A lone histidine sits among the mostly nonpolar side chains at this site on a probable molybdenum cofactor guanylyltransferase from Acidobacteriota, with arginines and glutamates nearby. The binder is a 63-residue minibinder that meets the site with its second and third helices and the adjoining loops.

Target sequence: MWTGAILTGGKASRFGGQDKGTLVVEGRTILERQLSELSRIASETLIVGGGTPRDGVRLVSDIVPGRGPLGGLHAALTEAAFEVVVVVACDMPYVSAPWLAHLAALSQEADAVVPLTERGYHPLCAAYTRACLLPIAGRLAQGRLKMMDALADFKVRVVAADEIERFGDHHRLLANVNTPAELGGLALESHEL

Starting binder: MPITEERLERQPRRFRRELRELFDALKGADPELAYRVFLATARRLFRGDPRAFERFRREIERQ

A model of the two together, with the target as the first chain:
Amino acid sequence: MWTGAILTGGKASRFGGQDKGTLVVEGRTILERQLSELSRIASETLIVGGGTPRDGVRLVSDIVPGRGPLGGLHAALTEAAFEVVVVVACDMPYVSAPWLAHLAALSQEADAVVPLTERGYHPLCAAYTRACLLPIAGRLAQGRLKMMDALADFKVRVVAADEIERFGDHHRLLANVNTPAELGGLALESHEL
Amino acid sequence: MPITEERLERQPRRFRRELRELFDALKGADPELAYRVFLATARRLFRGDPRAFERFRREIERQ
């Protein structure tokens, strides 16, 4: 049994004053896409950092506000009903249920399961276990808020690009959309035959 | 910080290990921030017994 968590990032992640999850990508909002995929694999889904109420989804605020994505991850791990939390940043339109399930299933091997590609680590499309909670709490209290640095505190199972490719194009699966220009660029890349 | 090792030892045995681990993880941090993070995180550590968490929280806040 797994918890899904969508991290909105509060004010810092807002797109022109709007929640990034409300951007429409190929006919559906990013949030709608993510909820659809997570509902196939998770027993509950949290939206962390704010949002609009939705049936079957629990809204969670950062418990220690103003602490960036690490604060959101802390809130997700604290509020989750289950030991394994699959985390997705709110600006990732093309995550898929099979891919996210793979991350969650690998958590039996480690404290956290994190993709690594040519763009680096992707800690906000990853699985975390309850074992991550206390080290993260320590970092929050010490003001050491960099997500990448926190990975050193855990046993991490790295998922390399070739493993990700079993589920589709890793550039697409891990794509982030932050601006209208990036959305247009992403659509152009999708024109390939 | 109102959280002390003595106060942790008064908690039900099933919670003591994780509460102590949390306390240790927060050593050296700013006392006010450490208190806020401890309290926020401890709620998870009592999730099987929310009455125990509320009793613990009230004891801390009375200091």

The structures here are computed, and every binding outcome is a prediction drawn from a modelled interface, with nothing measured. Each step makes one mutation in the current lead, meaning the best design so far.

Step 1 is L26F, at a helix 2 leucine that rests against target A141. The predicted consequence is weakened binding, so L26 stays. The variant cannot be placed reliably on the target, but a plausible reading is that an aromatic ring is too bulky for this spot.

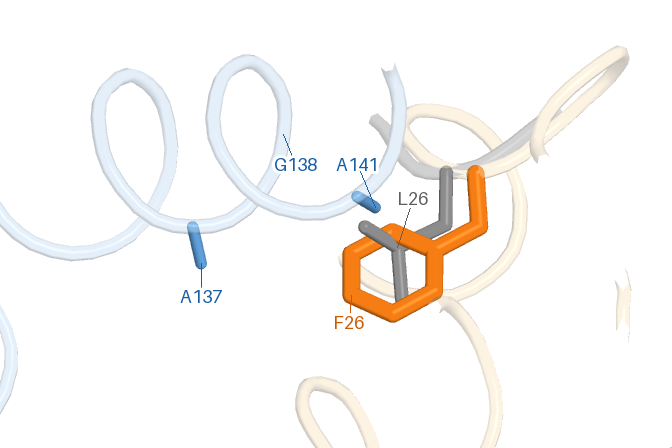
L26F near target A137, G138 and A141, with the old side chain in gray, the new one in orange and target residues in blue. Throughout, dashed lines are the polar contacts of just the one model drawn; the description keeps to bonds found in a majority of the models.

Step 2 is R44L, on helix 3. The arginine hydrogen bonds to the backbone of target L77, lies against T78 and L133, and forms a salt bridge with E83, while sitting near the like charge of R130. Predicted affinity decreases. No dependable pose emerges, though leucine clearly cannot supply either polar interaction.

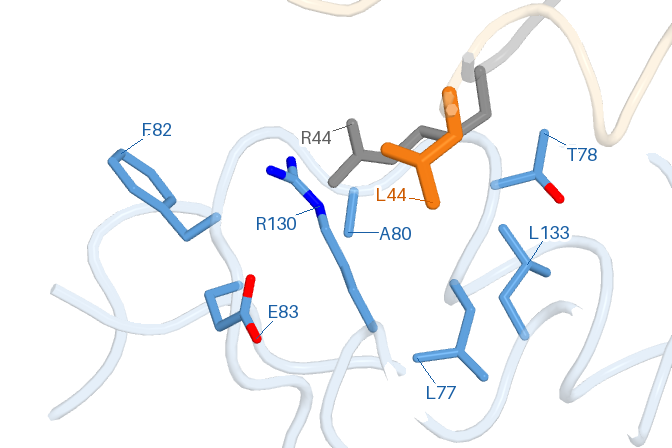
R44L with target L77, T78, E83, R130 and L133.

Step 3, T41L, replaces a helix 3 threonine that hydrogen bonds to the target's histidine, H74, and touches L133 and A137. The variant shows poorer predicted binding. Its placement is uncertain, but leucine removes the hydroxyl and adds bulk, and either could be costly.

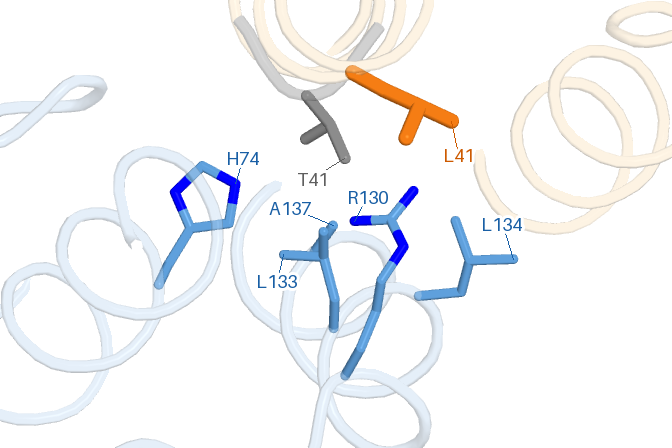
T41L beside target H74, L133 and A137.

Step 4 is R44Q, putting a neutral amide where arginine reaches target L77 and E83. In the model, the consequence is weakened binding. Glutamine still contacts target T78 and L133 but loses the backbone hydrogen bond and the salt bridge, and binder R47 now lies near the like charge of target R130. Packing alone seems insufficient here.

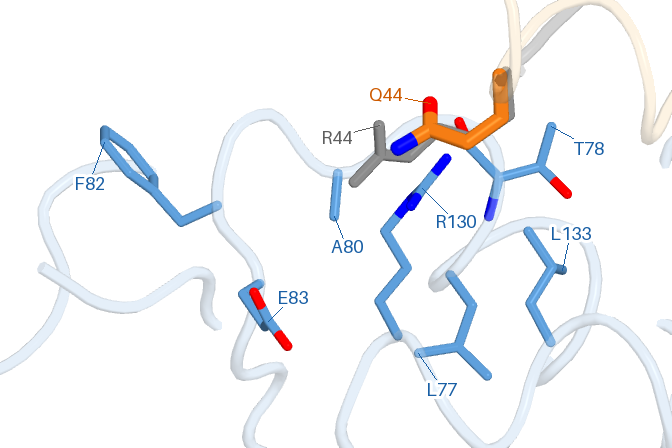
R44Q among target L77, T78, E83, R130 and L133.

Step 5, R44Y, swaps the same arginine, which lies along target T78 and L133, for an aromatic residue. Computed affinity drops. There is no trustworthy pose to inspect, but a rigid, uncharged ring is probably a poor substitute for a flexible cation.

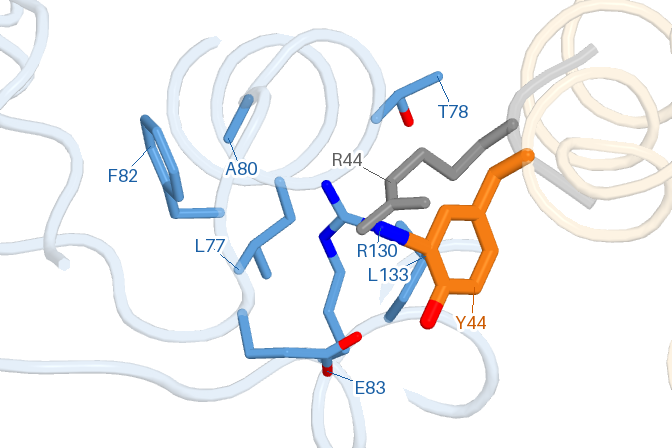
R44Y with target T78, F82, E83 and L133.

Step 6 is R43I, at the neighboring helix 3 arginine, which pairs with target E79. The variant shows poorer predicted binding. The model settles on no clear arrangement, and losing that salt bridge is the simplest explanation.

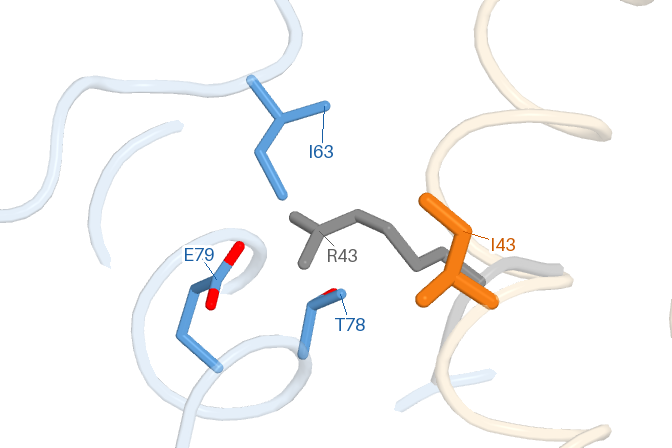
R43I near target I63, T78 and E79.

Step 7, R44D, reverses the charge of the residue paired with target E83. The predicted consequence is greatly weakened binding. No reliable pose is available, but aspartate is short, cannot donate a hydrogen bond to a backbone carbonyl, and may be repelled by E83.

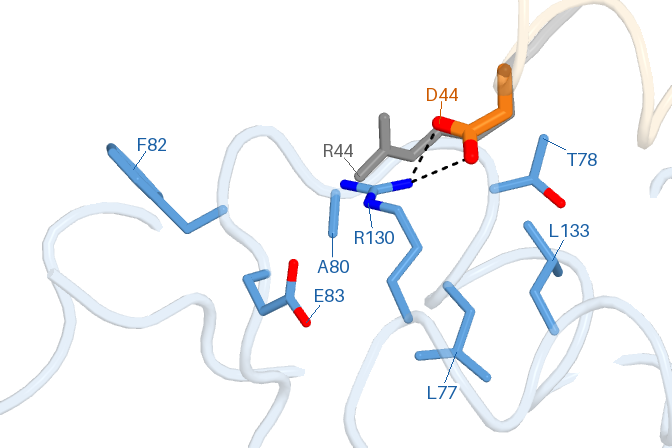
R44D alongside target L77, A80, E83 and R130.

Step 8 is V37N. This helix 3 valine nestles among target V64, A137, L140 and A141. Predicted affinity falls sharply. The bound geometry is unresolved, but burying a polar amide among nonpolar groups would likely strip its water without offering new partners. The starting design is still the current lead.

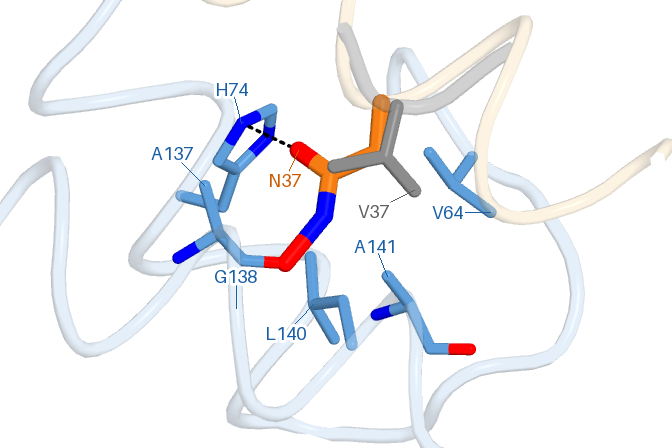
V37N among target V64, A137, L140 and A141.

Step 9 is R44K, again at the arginine that engages target L77 and E83 close to R130. The variant shows better predicted binding and becomes the current lead. Lysine gives up the E83 salt bridge, hydrogen bonds to the backbones of target L77 and A80, and lies against T78, R130 and L133. Taken together, the variants suggest that this position needs a flexible, positive side chain, with lysine's compact tip fitting the backbone carbonyls better than arginine's.

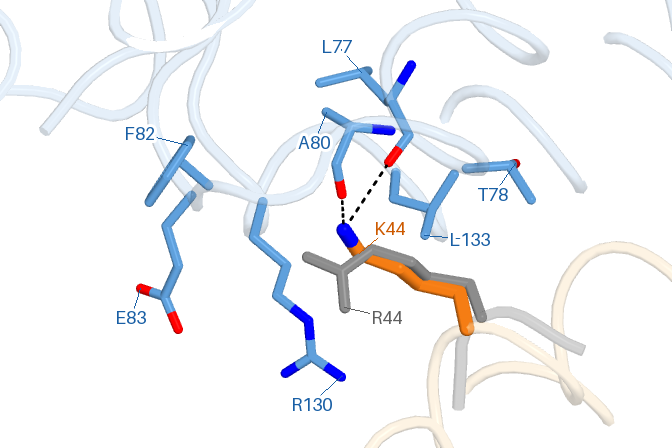
R44K with target L77, T78, A80, R130 and L133.

Step 10, A25L, enlarges a helix 2 alanine whose backbone hydrogen bonds to target Q142. The predicted consequence is strengthened binding, and the mutation is carried forward with K44. Leucine keeps that bond and reaches target L134, which binder E21 now touches too. Fuller coverage of this hydrophobic side chain probably accounts for the gain.

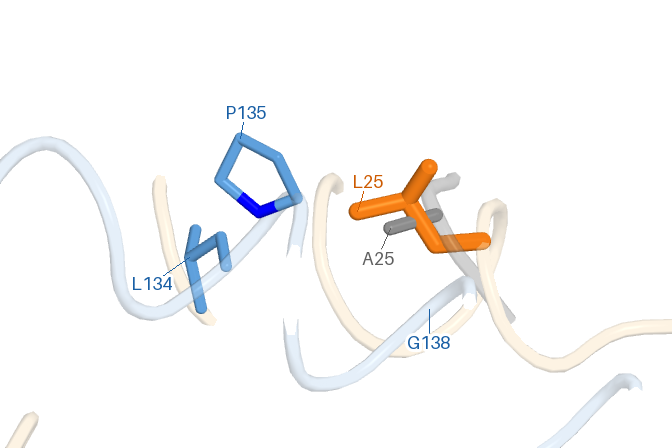
A25L near target L134, P135 and G138.

Step 11 is L33I, on helix 3, where the current lead's leucine contacts target V64 and A141. Modelled affinity increases, so I33 joins the current lead. Isoleucine has the same partners, but in the adjacent binder loop K27 gains a backbone hydrogen bond to target Q142, and A29 comes into contact with Q142. The beta-branched shape may help seat that loop.

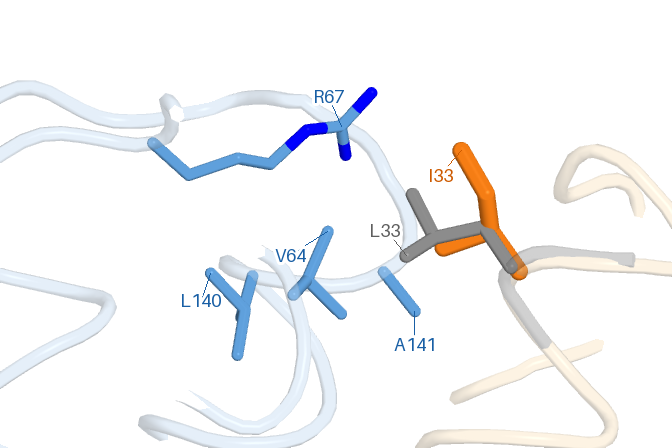
L33I beside target V64, R67, L140 and A141.

Step 12, R36W, changes a helix 3 arginine that leans on target I63. The variant shows poorer predicted binding and is dropped. Tryptophan only grazes target I63 and P65, while binder E18 loses contact with target L134 and binder K27 loses its bond to target Q142. The ring apparently finds no snug fit.

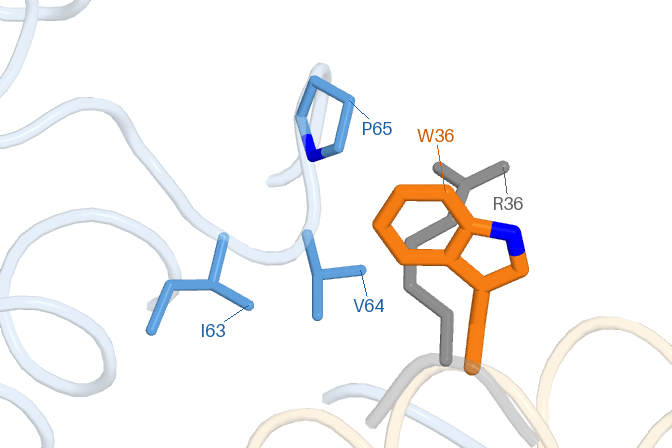
R36W with target I63, V64 and P65.

Step 13 is R36I, at the same arginine against target I63. The computed consequence is weakened binding, so R36 stays. Isoleucine makes only glancing contact with target I63 and V64, and a salt bridge between binder R47 and target E83 disappears. Both replacements suggest that flexible reach and a polar tip matter more here than hydrophobicity.

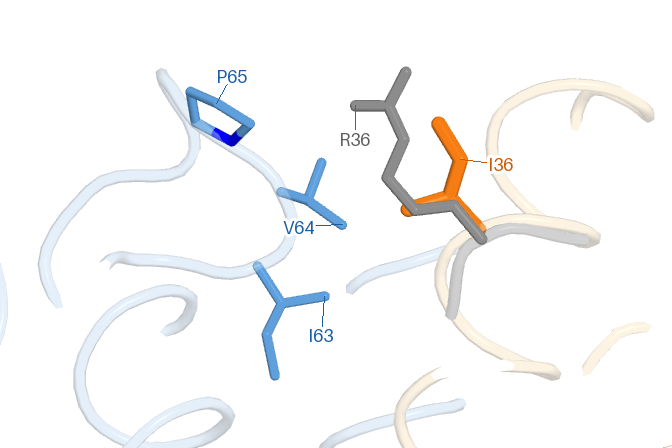
R36I with target I63, V64 and P65.

Step 14 is L45I, at a helix 3 leucine that touches target L134. Predicted affinity increases, and this becomes the current lead. Isoleucine merely brushes target R130 and L134, so its own contacts don't explain the result. The benefit may be indirect, since binder K44 gains contact with target R130 and binder R47 no longer sits near that positive charge.

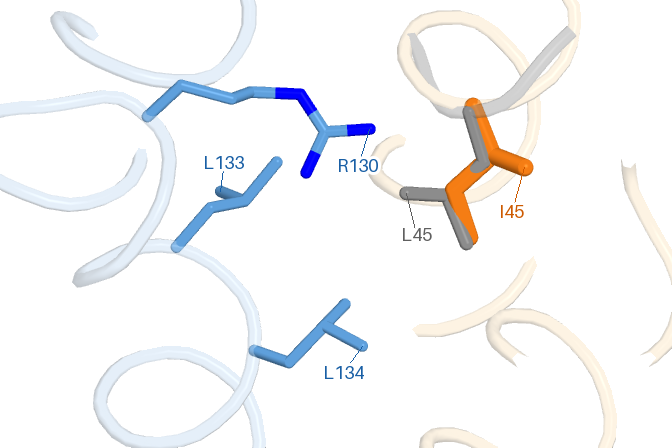
L45I near target R130, L133 and L134.

Step 15, I33E, puts an acid where isoleucine contacts target V64 and A141. The variant shows poorer binding in the model and is set aside. Glutamate forms a salt bridge with target R67 but abandons those nonpolar partners. Binder A29 and R36 also lose contact with target Q142 and I63, respectively, although binder V37 and T41 gain some packing. The ion pair seems not to repay what is lost.

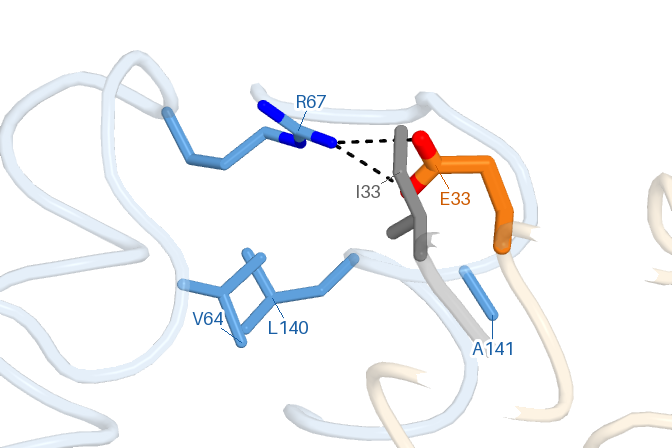
I33E beside target V64, R67 and A141.

Step 16, I33L, restores the original residue in place of the isoleucine against target V64 and A141. The predicted consequence is weakened binding, so I33 stays. Leucine touches only A141 this time, and the same contacts of binder A29 and R36 vanish. This supports the idea that shape matters at this position as well as hydrophobicity.

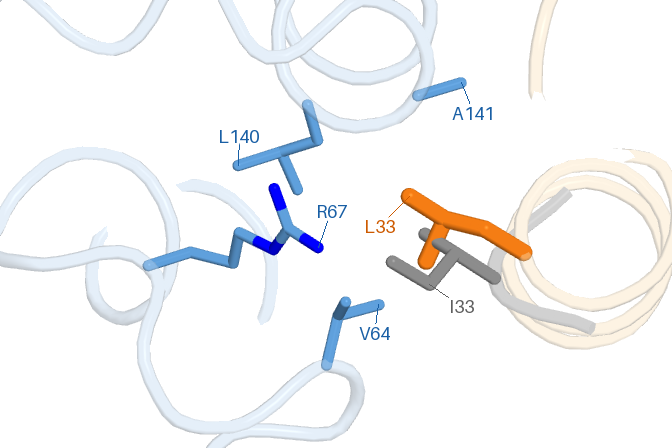
I33L beside target V64, L140 and A141.

Step 17 is L26I, at the helix 2 leucine on target A141. Predicted affinity is roughly maintained, and the current lead keeps L26. Isoleucine makes the same contact, and binder T41 picks up target A137 with no clear benefit. An aliphatic side chain of this size appears sufficient, whereas the larger phenylalanine fares worse.

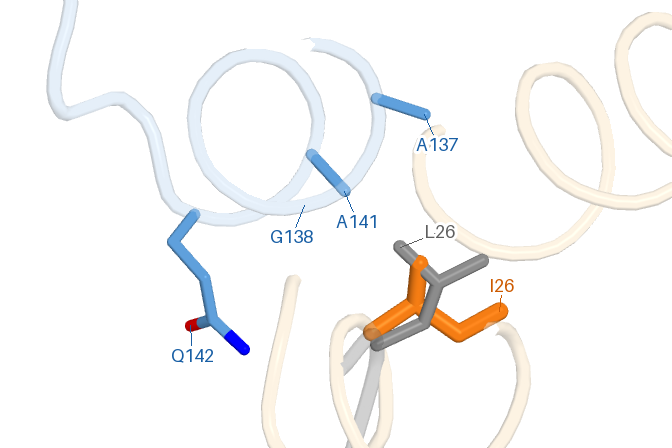
L26I near target A137, G138, A141 and Q142.

Step 18, A29G, removes a methyl group in the loop between helices 2 and 3, where it rests on target A141 and Q142. The variant shows far poorer predicted binding, so A29 stays. Glycine scarcely reaches either residue, and binder I33 and V37 both lose contact with target A141. The methyl probably anchors this corner of the interface, and glycine may also loosen the loop.

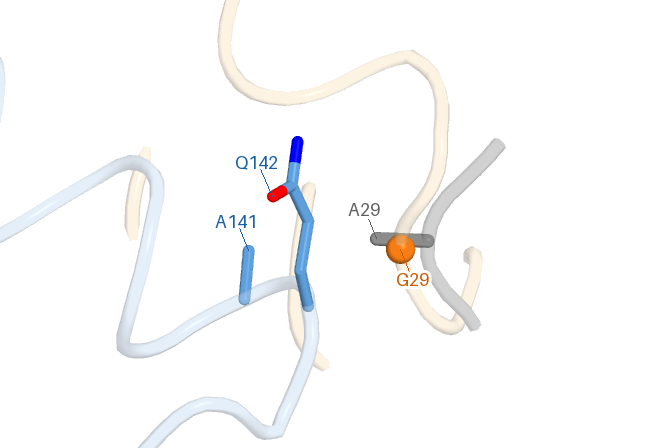
A29G with target A141 and Q142.

The best design overall is the one from step 14, carrying A25L, L33I, R44K and L45I. It is predicted to bind far better than the starting design, and its interface is modelled with confidence.

Final binder: MPITEERLERQPRRFRRELRELFDLLKGADPEIAYRVFLATARKIFRGDPRAFERFRREIERQ

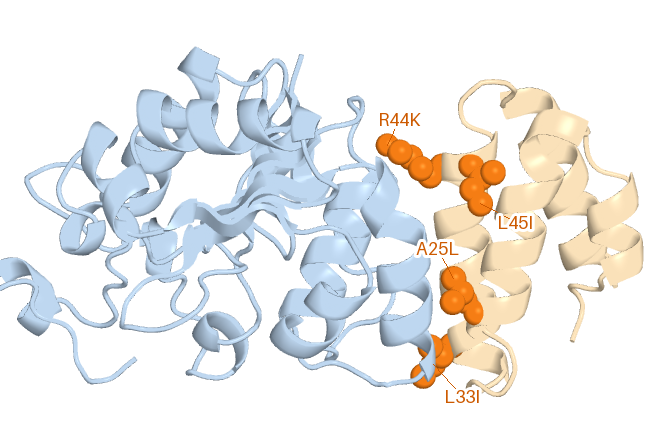
The final complex, with the target in pale blue, the binder in pale orange and the side chains that differ from the start as orange spheres.

For this target, the predictions favor a closely fitted nonpolar cluster around its A141. On the binder, that means alanine at 29, isoleucine at 33, valine at 37, and leucine or isoleucine at 26. They also favor leucine at binder position 25 to cover target L134, and isoleucine at 45, perhaps for its effect on its neighbors. The preferred polar contacts are binder T41 to target H74, binder R36 to the backbone of target I63, and binder K44 to the backbones of target L77 and A80. Binder R43 also looks worth keeping, although its starting salt bridge is not among the final contacts.

The predictions argue against extra bulk at binder positions 26 and 41, glycine at 29, polar residues at 33 and 37, hydrophobic replacements at 36 and 43, and a neutral or, above all, acidic side chain at 44.